The starting design is a 69-residue minibinder that lays two helices across the strands and loops of a bacterial YdhG-like domain-containing protein.

Target: MTNRNPDVDAWFATYENPQKDLVQAVRNVMLAADSRLGEVIKWKAPTFVYKGNVASFFPRATRHVTLMFHTGASLPDPQGIFSGEGETGRSVQIADRADLDAKSEALQGLVRAWIAARDGSN

Starting design: SERGLSLYQRLVRLYNRLVYAARERHPGASPDDILTRAFGVLLAIGLDLDDDSDIEFDDEIVESLRPEV

On binder helix 1, V12 and Y15 rest against target M68, while Y15 and N16 hydrogen-bond to the backbone of target loops. On helix 2, F39 and L43 cover target W43 and F58, and the following loop reaches target T62 and R63. All structures and binding outcomes here are computed, not measured.

## Design 1: T36→F

T36→F is predicted to be neutral. Both residues lie against target W43 and hydrogen-bond to it through their backbone, so the ring appears to add little. The starting sequence remains the working design.

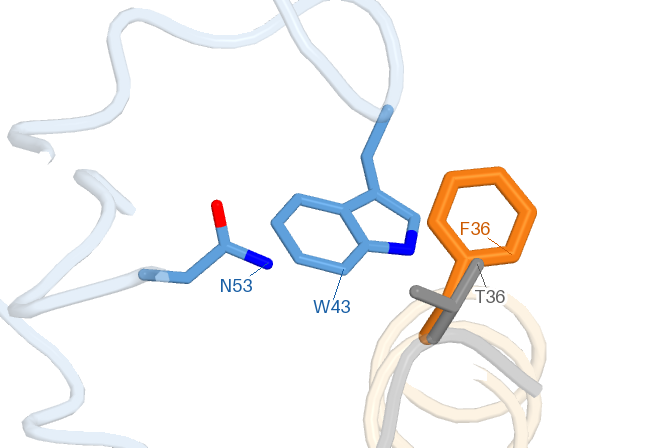
T36→F beside target W43 and N53, with the old side chain gray, the new one orange and target residues blue. Only one of the repeated predictions is pictured each time, with dashes for its possible hydrogen bonds; the text counts only contacts that most of the models share.

## Design 2: V12→Q

With V12→Q, predicted binding is greatly reduced. The valine fits among target M68, G84, R90 and S91, whereas the variant cannot be placed reliably. A longer, polar side chain probably does not fit this snug site.

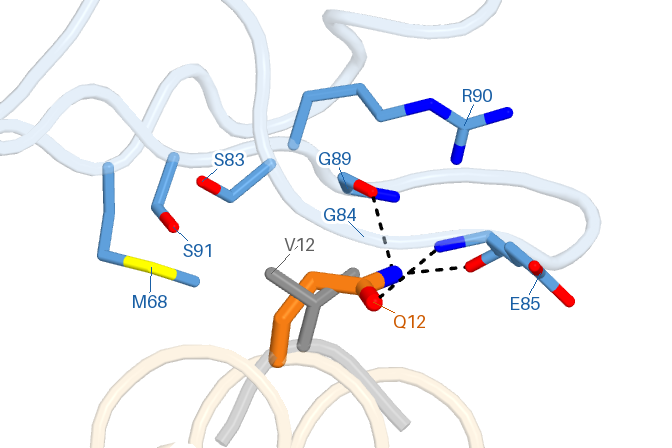
V12→Q among target M68, G84, R90 and S91.

## Design 3: Y15→F/T36→I/L42→D

Y15→F/T36→I/L42→D is expected to be a much weaker binder, and no dependable pose emerges. It removes the hydroxyl through which binder Y15 can bond to the target H70 backbone, and puts a charge where binder L42 meets target F58. Either could be costly, but the mutations are not separated.

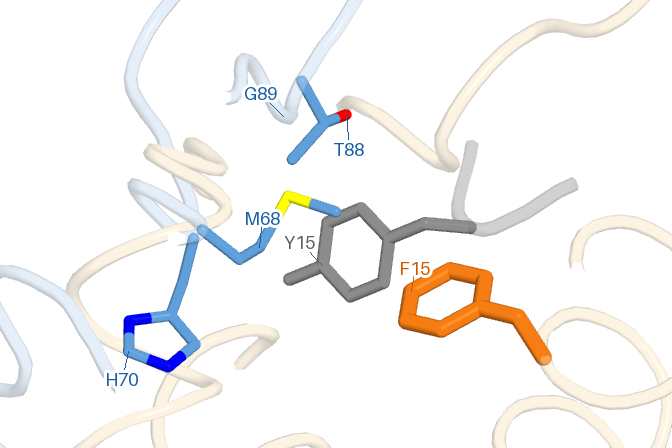
Y15→F near target M68 and H70, with the variant laid onto the earlier design's pose.

## Design 4: F39→Y

F39→Y leaves predicted binding unchanged. The tyrosine still touches target W43, S56, M68 and H70, though no longer F58. The site seems to tolerate a hydroxyl without making use of it.

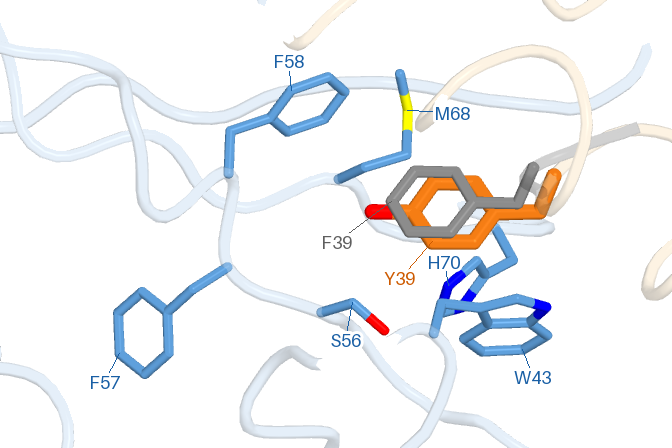
F39→Y among target W43, S56, F58, M68 and H70.

## Design 5: F39→M

F39→M is predicted to bind better and becomes the working design. Methionine keeps target W43, M68 and H70 but gives up S56 and F58. Elsewhere, binder D32 gains a salt bridge to target R118, and binder T36 loses its backbone hydrogen bond. A flexible side chain may let helix 2 settle differently.

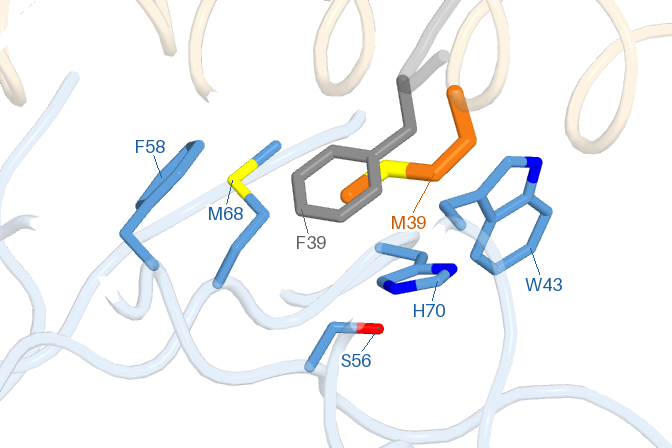
F39→M among target W43, S56, F58, M68 and H70.

## Design 6: L49→W

L49→W gives a poorer predicted binder. In the working design the leucine has no consistent partner, while tryptophan reaches target F58. That added contact does not explain the decline.

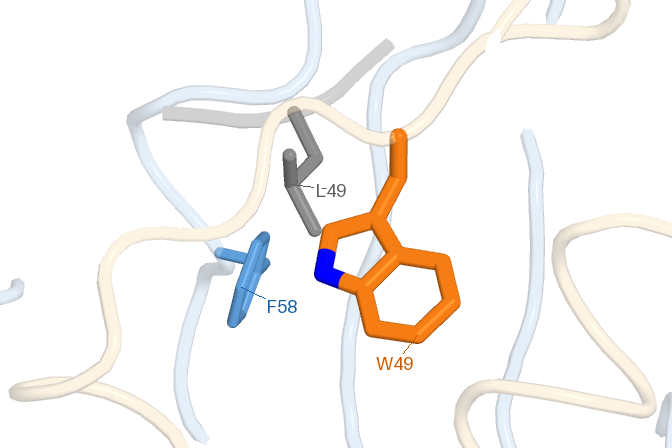
L49→W beside target F58, with the old binder laid onto the new pose.

## Design 7: L47→Q/L49→F/D51→E

Together, L47→Q/L49→F/D51→E are predicted to be neutral. Binder Q47 makes a backbone hydrogen bond to target R60, which binder F49 only grazes, and binder E51 bonds to the backbone of target T62 and R63. The salt bridge to target R118 disappears, perhaps offsetting those gains, and the mutations are not kept.

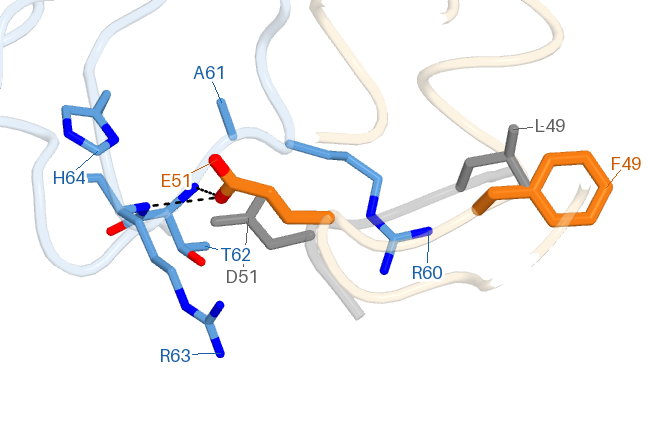
D51→E and L49→F along target R60 to H64.

## Design 8: L43→A

Predicted binding is greatly improved by L43→A, which joins the working design. Leucine touches target W43 and F58, alanine only W43, and binder R23 now forms a salt bridge with target E87. Less bulk between helix 2 and these aromatic rings plausibly lets the whole binder seat better.

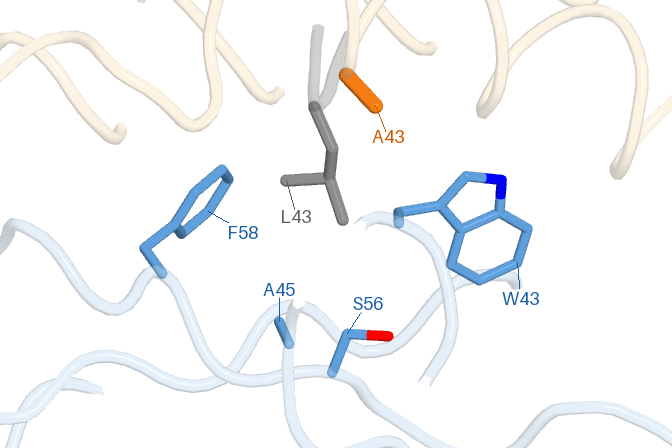
L43→A near target W43, A45, S56 and F58.

## Design 9: L35→V

L35→V makes no real difference to predicted binding. The side chain trades target T71 for H70, and binder R23 adds a hydrogen bond to target T88. The working design keeps its leucine.

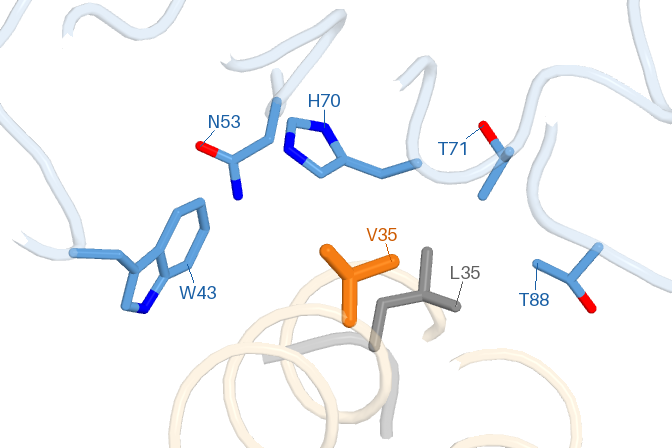
L35→V near target H70, T71 and T88.

## Design 10: L35→S

L35→S is also predicted to be neutral. Serine only brushes target H70 and T71, and binder R23 again bonds to target T88. With valine and serine both tolerated, hydrophobic packing here probably contributes little.

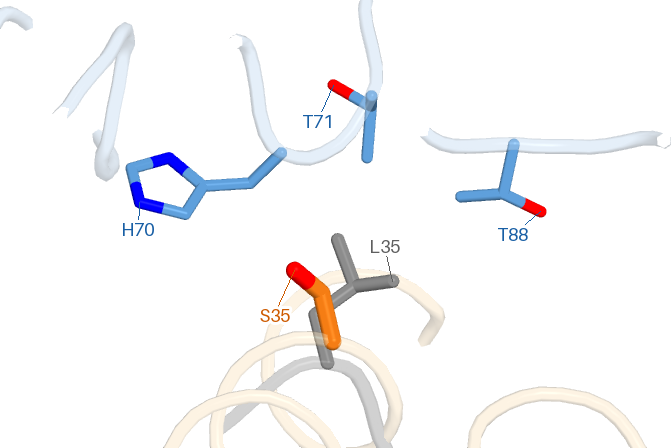
L35→S near target H70, T71 and T88.

## Design 11: Y15→T

Y15→T is predicted to be strongly deleterious. The tyrosine spans target M68, H70, T88 and G89 and bonds to the H70 backbone, while the variant has no trustworthy pose. Threonine has a hydroxyl too, but is presumably too short to make that bond or fill the space.

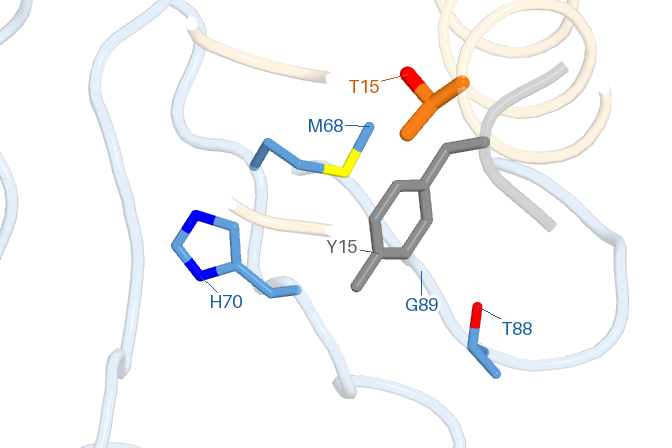
Y15→T among target M68, H70, T88 and G89.

## Design 12: Y8→E/N16→R/L49→S

Y8→E/N16→R/L49→S is predicted to bind far worse. Binder E8 bonds to the target backbone from T62 to H64, but gives up the tyrosine's packing against target F58 and T66. Binder R16 loses the asparagine's bonds to the backbone of target E85, T88 and G89, and binder S49 has no stable partner. The pose shifts, breaking the bond from binder Y15 to target H70. Helix 1 seems to lose its anchoring, although no single mutation can be blamed.

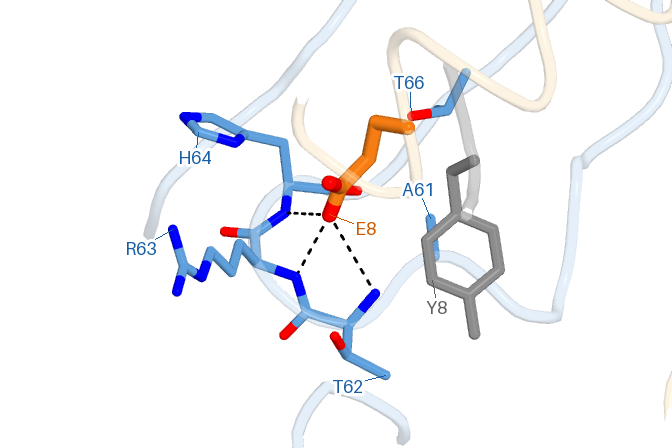
Y8→E near target A61 to H64 and T66, with the old binder laid onto the new pose.

## Design 13: Y20→K/M39→F/D51→P

Y20→K/M39→F/D51→P is a better predicted binder, and all three mutations enter the working design. Binder position 20 has no lasting target contact before or after. The restored F39 adds target S56 and M68 to the methionine's W43 and H70. Binder P51 rests against target R60, giving up the aspartate's hydrogen bonds to target T62 and R63.

Phenylalanine may fit better now that binder position 43 is small, and proline may stiffen the loop, but the gain belongs to the combination.

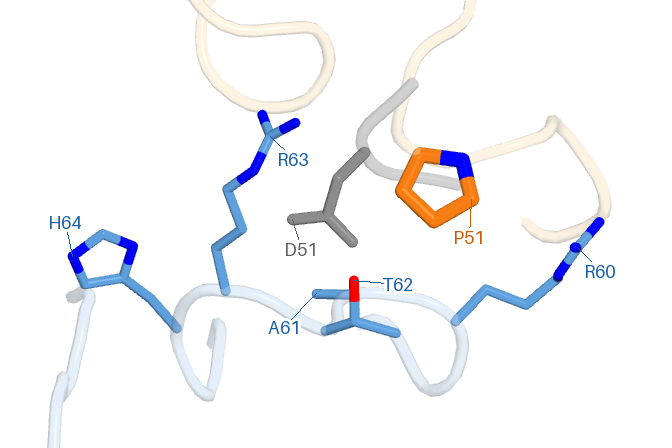
D51→P along target R60 to H64.

## Design 14: Y15→Q

Y15→Q sharply reduces predicted binding, leaving no reliable pose. Glutamine can donate a hydrogen bond, but lacks the flat ring that lies across target M68, H70, T88 and G89. As with threonine, polarity alone appears insufficient.

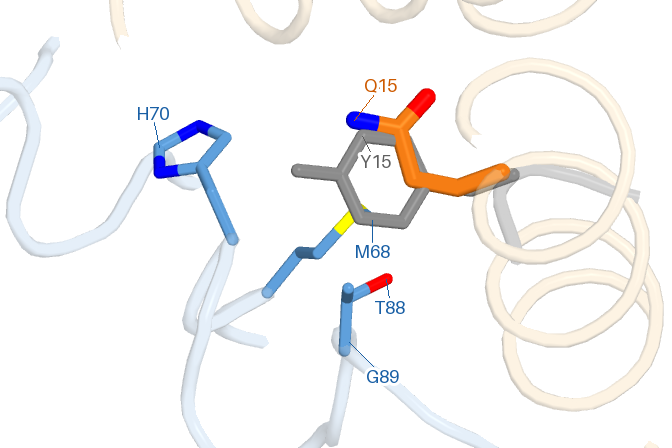
Y15→Q among target M68, H70, T88 and G89.

## Design 15: Y15→F/D32→E/L49→F

Y15→F/D32→E/L49→F is a far poorer predicted binder, and its placement is uncertain. It removes the hydroxyl facing target H70, lengthens the partner of target R118 and enlarges a residue that only skims target R60. Sharing Y15→F with design 3 suggests that the hydroxyl matters, but neither design isolates it.

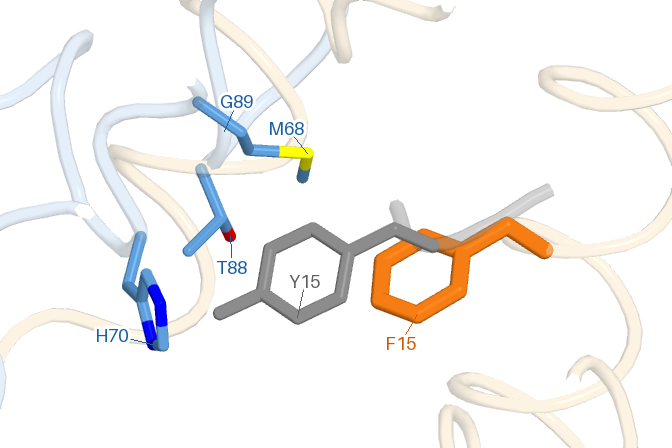
Y15→F near target M68 and H70, with the variant laid onto the earlier design's pose.

## Design 16: T36→Q

T36→Q is expected to make a much weaker binder. Threonine lightly touches target W43 and N53, and glutamine hydrogen-bonds to N53. Meanwhile binder Y8 loses target F58 and its bond to the A61 backbone, meeting target Q93 instead, and binder L42 leaves target M68. Since phenylalanine is tolerated here in the starting design, size alone is an unlikely cause. The new bond may draw the binder out of position.

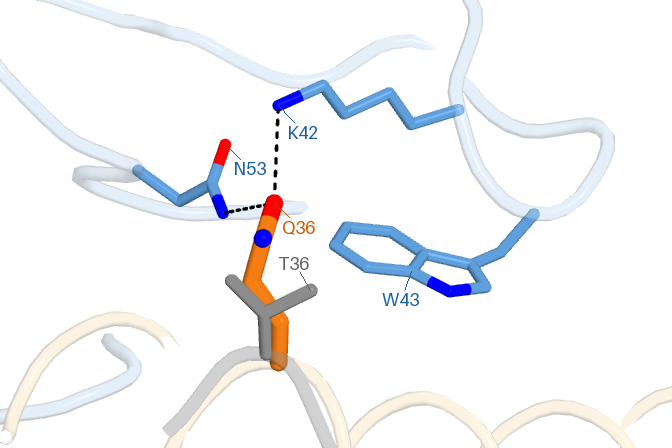
T36→Q beside target K42, W43 and N53.

## Design 17: D32→E

With D32→E, the design is predicted to bind much worse. Both acids form a salt bridge with target R118, so the contacts do not account for the drop. This mutation may also contribute to the outcome of design 15.

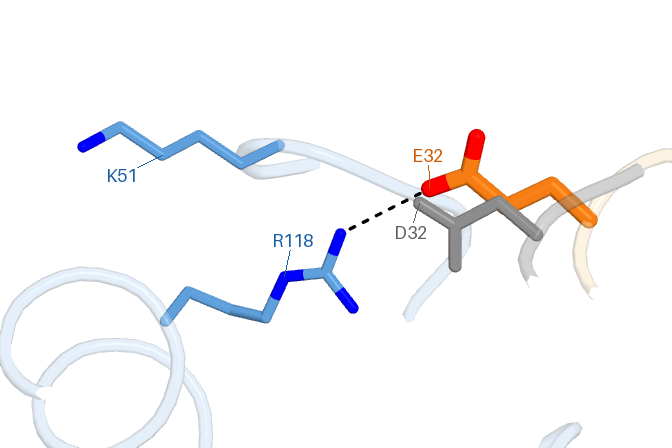
D32→E near target K51 and R118.

## The final design

Design 13 is the best overall and is predicted to bind far better than the start. It carries Y20→K/L43→A/D51→P, with position 39 back at phenylalanine.

Final design: SERGLSLYQRLVRLYNRLVKAARERHPGASPDDILTRAFGVLAAIGLDLDPDSDIEFDDEIVESLRPEV

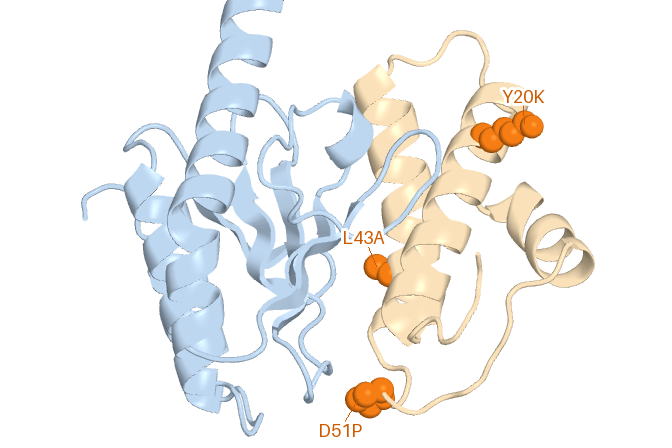
The final complex, with the target pale blue, the binder pale orange and side chains that differ from the start as orange spheres.

## What the predictions favor

On helix 1, the predictions favor a compact hydrophobic residue at 12, against target M68 and R90, and tyrosine at 15, combining ring packing with a bond to the target H70 backbone. Binder Y8 against target F58 and N16 along the target's E85 to G89 loop also look worth keeping, though they are only changed together.

On helix 2, the largest predicted gain comes from a small residue, alanine, at 43 beside target W43. Position 39 suits a sizeable hydrophobic side chain, with the choice of methionine or phenylalanine possibly depending on its neighbors. Binder L42 and L47 complete the cover over target W43, F58 and M68. Around this core, binder R23, D32 and D52 pair with target E87, R118 and R63 respectively, while binder position 35 is permissive.

The predictions disfavor glutamine at binder positions 12 and 36, threonine or glutamine at 15, glutamate at 32 and tryptophan at 49. An added hydrogen bond or a larger side chain seems to matter less than letting both helices sit with these anchors intact.